# A nanobody against a DUF1499 helix and strand

The surface in front of us is a helix and the strand that follows it, on a DUF1499 domain-containing protein from Gammaproteobacteria. The helix offers leucines and alanines among polar side chains, and the strand offers an isoleucine and exposed backbone. Our binder is a nanobody. Every structure and binding outcome here comes from a model, and none is an experimental measurement.

Here is the target: MTWPLLRACLIVLLSCAATKTMADERLKPCPESPNCVSSLASGDEHRIAPMSYGGDRATARLRLLAVLSQFENTEIIEDTERYLRVTVTSAVLRFIDDVTFFFDDEKALIQMRSASRSGYYDFGANRRRLEGIRQLYEQQ

And here is the starting nanobody: QVQLQESGGGLVQAGGSLRLSCAASGSNQTPILMGWYRQAPGKQREFVAISVRRNKLSAGSVKGRFTISRDNAKNTVYLQMNSLEPEDTAVYYCNVYVNDEEYWGQGTQVTVSA

The two are predicted to dock like this:
């Protein structure tokens, strides 16, 4: 393995990882800071229930898009076969939270993670966001 | 049965504009969701914009340049595409959710020349 390939891999992991390495980091465990929740987390402080879907993935995805369309300051940054990823930007403070949905067909679940890009305390914002999304999703 | 009629595609120079239309017929109900996806050669289909009742959601890559709108009296969704770039070249597909079913148009080609 040559040095240029190793540097390219590192750059992909740190800066150009938007496609492959970002997917891995999107599902990474939450850090110790309280500004992250994930349906894949083991600890209660970070854990949140996933959403379930009973129809096919395409219908579940459209349903989730309809829910997300109800939130201001939300921007789609990835929409692939298994992933839907958005950013949510605070109108006043310009904080950015990354919200990832993974359609897990084997379990018929939408796994989800919401985490702030910066800071330490989110005062429950990431958890409230995902619970609000769940409530709207389940009402449809 | 629901049928989708797409129109408005074509060839345009960079910086130009196009307006896509998609009319849904054959349903007594107003579609809950109408939207646009696109697929460039060699790429996966990607989300462009949706309209759900009074709400809208667009991809970041087209924010500020593309505007989705709909006319519920005609069951028609529009995509106004401004400041077109060669990277916008793709087949654009209408997507409609009505009567608890999903429908896709056959696609309309948009080609943006440098």
């Amino acid at each position: 393995m040559t040095w240029p390939l190793l540097r390219a891999c590192l750059i992909v992991l740190l800066s150009c990882a938007a496609t492959k390495t970002m997917a891995d980091e999107r599902l990474k465990p939450c850090p110790e800071s309280p500004n992250c929740v994930s349906s894949l987390a083991s600890g209660d402080e970070h854990r949140i229930a996933p959403m379930s879907y009973g129809g096919d993935r395409a219908t579940a995805r459209l349903r989730l898009l309809a829910v997300l369309s109800q939130f201001e300051n939300t921007e789609i940054i990835e929409d692939t076969e298994r992933y839907l990823r958005v950013t949510v930007t605070s109108a006043v403070l310009r904080f950015i939270d990354d919200v990832t949905f993974f359609f897990d067909d084997e379990k018929a679940l939408i796994q989800m993670r919401s985490a702030s890009r910066s800071g330490y305390y989110d005062f429950g914002a990431n958890r409230r966001r995902l619970e609000g999304i769940r409530q709207l999703y389940e009402q449809q | 049965q629901v049928q989708l009629q797409e129109s408005g595609g074509g060839l345009v120079q960079a910086g130009g504009s196009l307006r896509l239309s998609c009319a849904a017929s054959g349903s007594n109900q107003t579609p809950i969701l109408m939207g646009w996806y696109r697929q460039a050669p060699g790429k996966q289909r990607e989300f462009v914009a949706i309209s759900v009742r009074r709400n809208k959601l667009s991809a970041g890559s087209v924010k500020g340049r593309f505007t989705i709108s709909r006319d519920n009296a005609k069951n028609t969704v529009y995509l106004q595409m401004n400041s077109l770039e060669p990277e916008d070249t793709a087949v654009y597909y209408c997507n409609v959710y009505v009567n608890d079913e999903e429908y896709w148009g056959q696609g309309t080609q948009v080609t943006v020349s440098a």

Numbering runs sequentially along each chain, with no antibody scheme.

At the outset, the binder's Leu33 and Glu102 lie against target Leu62, and its Tyr37 hydrogen-bonds to target Arg61. Further along the helix, binder Ile50 meets Leu65, Val52 meets Ala66, and Asn55 meets Ser69. Binder Phe47 and Leu57 reach from the helix to the strand, where binder Gly60 makes a backbone hydrogen bond with target Ile76.

Each variant adds swaps to the best design so far, the incumbent, and is compared with it.

## Where helix and strand meet the binder

We begin with Ile32 to Phe in CDR1 and Ser58 to Tyr in CDR2. Predicted binding is greatly improved. Binder Ile32 has no stable contact, whereas the longer, flat phenylalanine reaches target Ala66, whose small side chain plausibly leaves room for a ring. Binder Ser58 only grazes target Ile76, but Tyr58 forms a backbone-to-backbone hydrogen bond with it. Binder Leu57 meanwhile loses its contact with target Leu68. We cannot divide the credit between the swaps, and both go into the new incumbent.

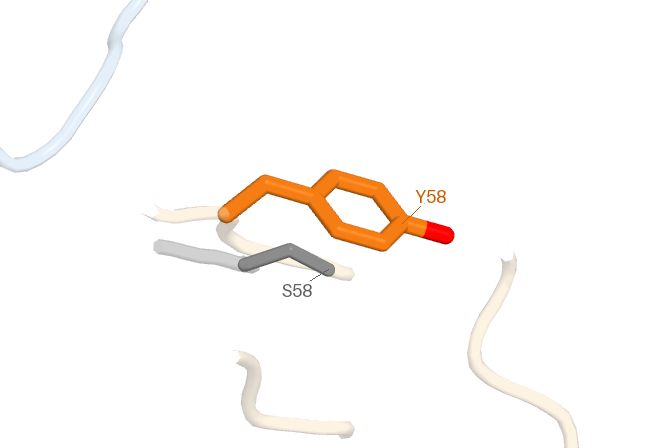
Ser58 to Tyr, with the old side chain gray and the new one orange; target residues are blue in these close-ups, but none is near enough to appear here. Here and below, any dashes link polar atoms that lie close in one sampled model; the discussion ignores those that don't recur across predictions.

## CDR3 and the start of the helix

Now take Val98 to His and Glu102 to Asn, both in CDR3. The pair is predicted to be beneficial. In the incumbent, binder Glu102 only brushes target Arg61 and Leu62. The shorter, neutral asparagine settles against Leu62, and binder Tyr97 gains a contact with target Thr59. Position 98 makes no lasting contact as either valine or histidine. Both swaps are carried forward.

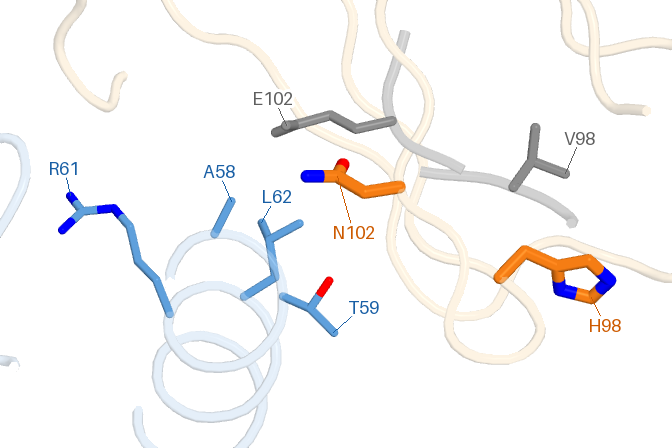
Glu102 to Asn and Val98 to His, with target Ala58, Thr59, Arg61 and Leu62.

Reversing one of them, Asn102 to Glu, leaves predicted binding essentially unchanged. The glutamate keeps the contact with target Leu62 and adds a salt bridge to Arg61. Exposed charges give up favorable interactions with water when they pair, which may be why the bridge adds nothing. This also suggests that His98 matters more to the previous gain, although its contacts do not say how. The incumbent keeps Asn102.

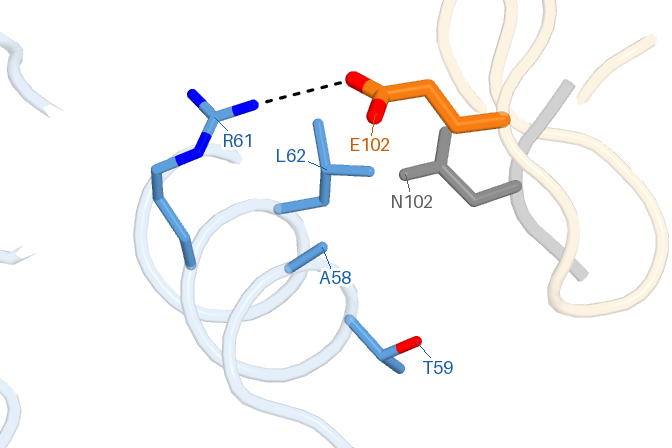
Asn102 to Glu, beside target Ala58, Thr59, Arg61 and Leu62.

Next come Ala59 to Ile in CDR2 and Tyr97 to His in CDR3, which are predicted to diminish binding sharply. Binder position 59 stays at the margin of target Ile76 despite its added bulk. Binder Tyr97 touches both Thr59 and Leu62 of the target, while histidine keeps only Leu62. That leucine also loses binder Asn102 and gains binder Leu33. A more polar ring may be a poorer partner for leucine, but the isoleucine could also be responsible. Neither swap stays.

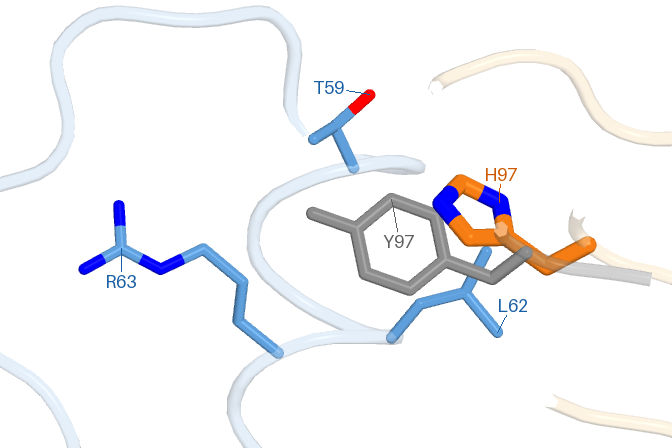
Tyr97 to His, with target Thr59, Leu62 and Arg63.

## CDR2 and its neighbors

With Ile50 to Tyr in CDR2 and Asn95 to Gly in CDR3, predicted binding is greatly reduced. In the incumbent, binder Ile50 rests on target Leu65 and binder Asn95 just reaches target Leu62. The variant cannot be placed reliably on the target, so we have no new contacts to read. Tyrosine may crowd the helix, or glycine may loosen the base of CDR3. The incumbent stands.

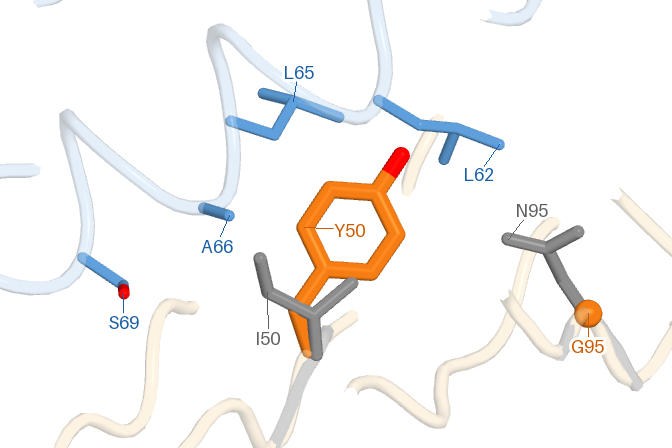
Ile50 to Tyr and Asn95 to Gly, laid onto the earlier design's pose, with target Leu62, Leu65, Ala66 and Ser69.

Tyr58 to Lys, on its own, is predicted to be strongly deleterious. Yet binder Lys58 keeps the backbone hydrogen bond to target Ile76, so the contacts do not explain the loss. Perhaps the aromatic ring supports the shape of CDR2 in a way a flexible, charged chain cannot. Tyrosine stays.

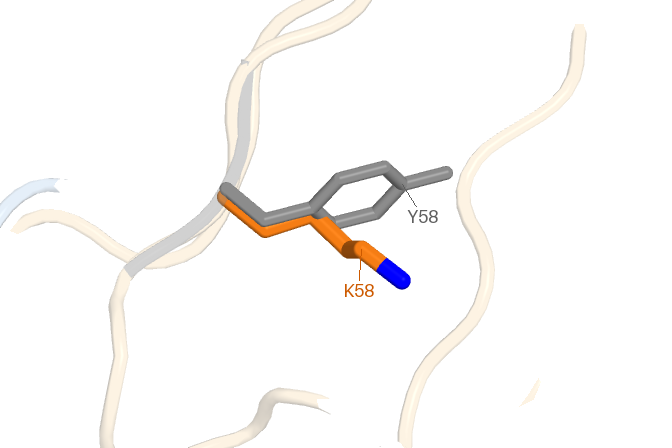
Tyr58 to Lys, with no target residue near enough to be drawn.

What about Ile50 to Phe alone? Predicted binding falls steeply. The isoleucine's contact with target Leu65 gives way to a complex with no dependable arrangement. Phenylalanine is hydrophobic too, so the likely problem is shape: a rigid ring may not fit where a compact, branched side chain does. That would also fit the earlier variant with tyrosine here. We keep Ile50.

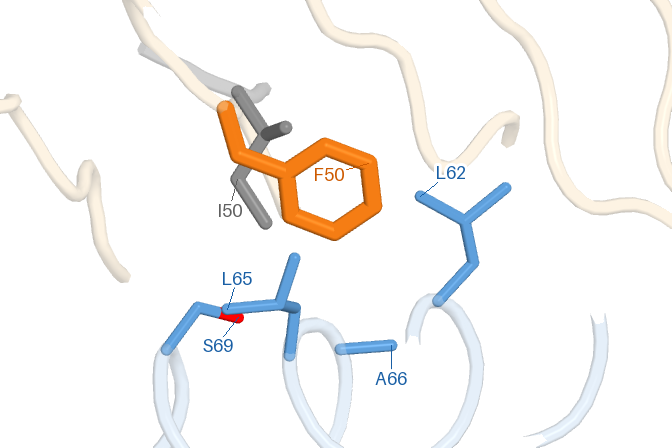
Ile50 to Phe, with target Leu62, Leu65, Ala66 and Ser69.

The next variant combines Phe32 to Ile in CDR1 with Lys56 to Pro in CDR2, and it is predicted to diminish binding greatly. Back as isoleucine, binder position 32 loses its hold on target Ala66. Position 56 skims target Ser69 either way. Elsewhere, binder Leu33 gains target Leu62 and Val52 gains Ser69, while binder Tyr97 loses Thr59 and Asn102 loses Leu62. The result fits a useful role for the ring at 32, but proline restricts the backbone and could do its own harm. Both swaps are dropped.

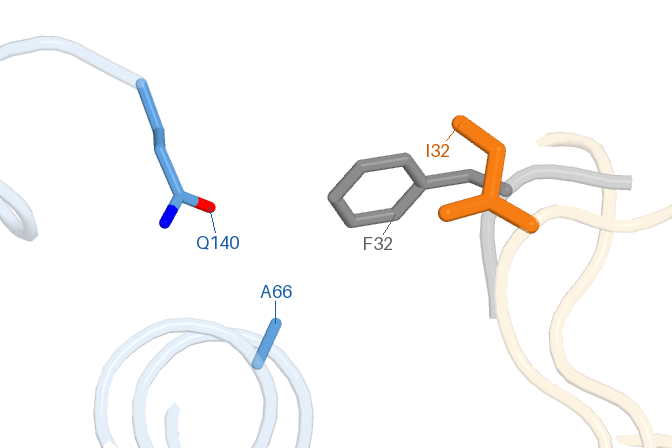
Phe32 to Ile, near target Ala66 and Gln140.

For Tyr58 to Leu, predicted binding is again much reduced. This time the backbone hydrogen bond to target Ile76 disappears, leaving only glancing contact with Glu75 and Ile76. Lysine keeps that bond and still fares badly, so its loss cannot be the general explanation. Together, the two variants suggest that neither length nor hydrophobicity can stand in for the tyrosine ring. The incumbent retains Tyr58.

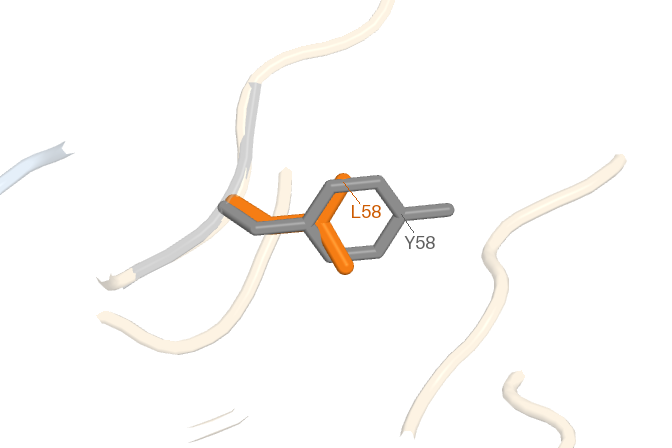
Tyr58 to Leu, with no target residue within drawing range.

## Along the helix, from Leu62 to Gln70

Back in CDR3, Tyr97 to Leu is predicted to boost binding. The leucine gives up tyrosine's contact with target Thr59 but holds on to Leu62, and binder Leu57 gains a contact with target Leu65. Leucine against leucine is a natural nonpolar match, and the smaller side chain may let the binder sit more comfortably along the helix. It also seems that the Thr59 contact is dispensable, so losing it is a weak explanation for the earlier histidine result. This variant becomes the incumbent.

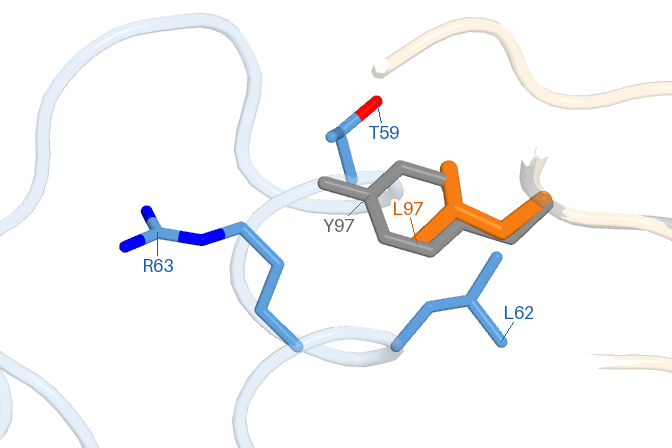
Tyr97 to Leu, with target Thr59, Leu62 and Arg63.

Asn55 to Leu in CDR2, together with Leu97 to Gln, is predicted to be highly deleterious. In the incumbent, binder Asn55 lies against the target's polar Ser69 and Gln70, and binder Leu97 against nonpolar Leu62. The variant has no trustworthy docked structure. Each swap reverses the character of a side chain that appears to suit its neighbors, so either could be the cause. Neither is kept.

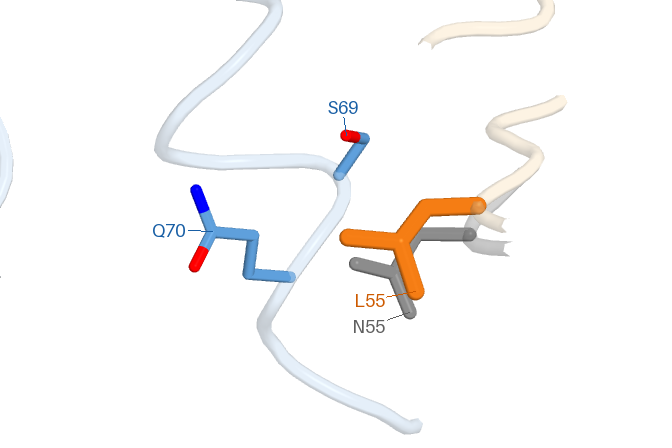
Asn55 to Leu, beside target Ser69 and Gln70.

Within CDR2, we then have Ile50 to Phe and Leu57 to Phe. Predicted binding is severely reduced. Binder Ile50 meets target Leu65, and binder Leu57 nestles between helix and strand, against Leu65, Leu68, Ser69, Thr74 and Ile76. With both rings present, the model finds no convincing placement. Since Phe50 alone has a similar effect, we learn little about Phe57. The incumbent is retained.

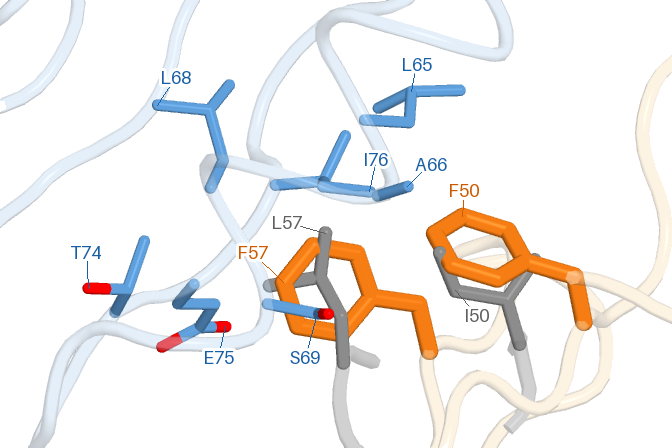
Leu57 to Phe and Ile50 to Phe, with target Leu65, Ala66, Leu68, Ser69, Thr74, Glu75 and Ile76.

Consider Leu33 to Arg in CDR1 with Asn102 to Ile in CDR3, a pair predicted to diminish binding heavily. Both original side chains touch target Leu62, and after the swaps the binder's position is uncertain. Arginine would bring a positive charge to a nonpolar spot near target Arg61 and Arg63, which looks unfavorable, though we cannot separate its effect from the isoleucine's. Both are discarded.

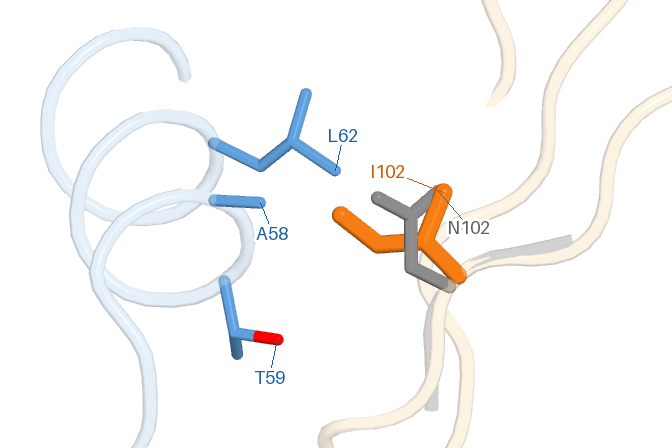
Asn102 to Ile, laid onto the earlier design's pose, with target Ala58, Thr59 and Leu62.

With Ile50 to Ala in CDR2 and Asn95 to Ser in CDR3, predicted binding is far lower. Alanine no longer reaches target Leu65, while serine, like asparagine, only brushes Leu62. Binder Val52 gains target Ser69 and binder Leu97 gains Arg63, but binder Leu57 loses Leu68. A gap over Leu65 is a plausible cause, although the serine may contribute. Ile50 and Asn95 remain.

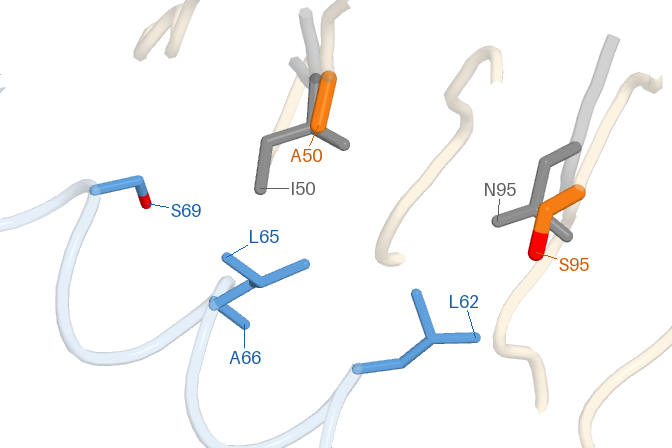
Ile50 to Ala and Asn95 to Ser, with target Leu62, Leu65, Ala66 and Ser69.

Phe32 to Trp in CDR1, paired with Ala59 to Asn in CDR2, is predicted to be roughly neutral. Tryptophan covers target Ala66 as phenylalanine does. Binder Asn59 stays peripheral, lightly touching target Asp79 as well as Ile76. There seems to be room for a larger ring at 32, with no evident reward, and the incumbent stays.

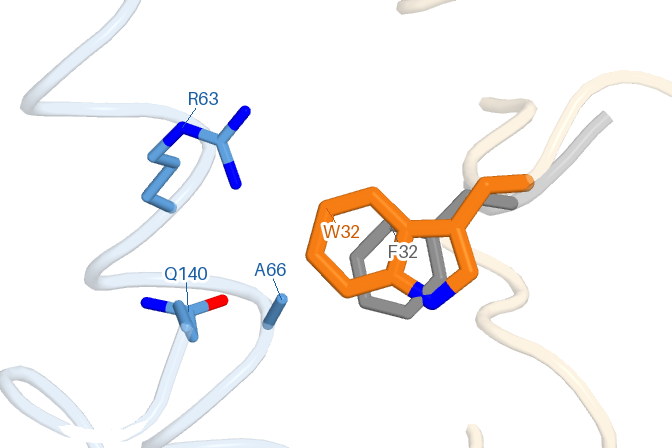
Phe32 to Trp, with target Arg63, Ala66 and Gln140.

## The whole interface

The best design is the incumbent carrying Phe32, Tyr58, Leu97, His98 and Asn102. Its predicted binding is greatly improved over the start, and its interface is modelled with confidence.

Its sequence is: QVQLQESGGGLVQAGGSLRLSCAASGSNQTPFLMGWYRQAPGKQREFVAISVRRNKLYAGSVKGRFTISRDNAKNTVYLQMNSLEPEDTAVYYCNVLHNDENYWGQGTQVTVSA

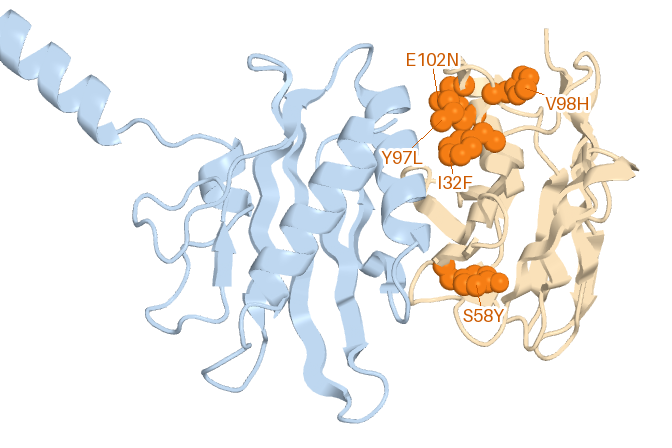
The final complex, with the target pale blue, the binder pale orange and the side chains that differ from the start as orange spheres.

So what does this target want? Along the helix, the predictions favor well-fitted nonpolar side chains: binder Leu33 and Leu97 on target Leu62, Ile50 on Leu65, and Val52 with an aromatic residue at 32 on Ala66. Binder Phe47 and Leu57 link the helix to the strand, and polar Asn55 faces target Ser69 and Gln70.

At the strand, they favor tyrosine at binder position 58, whose backbone joins that of Gly60 in bonding to target Ile76. The binder's framework also supplies a hydrogen bond from Tyr37 to target Arg61 and a salt bridge from Lys63 to target Glu75, though no variant tests these. Binder His98 appears helpful without a stable contact, and position 102 accepts either asparagine or glutamate.

The clearest things to avoid are phenylalanine at binder position 50 and lysine or leucine at 58. On the weaker evidence of paired swaps, the predictions also disfavor tyrosine or alanine at 50, histidine or glutamine at 97, and arginine at 33.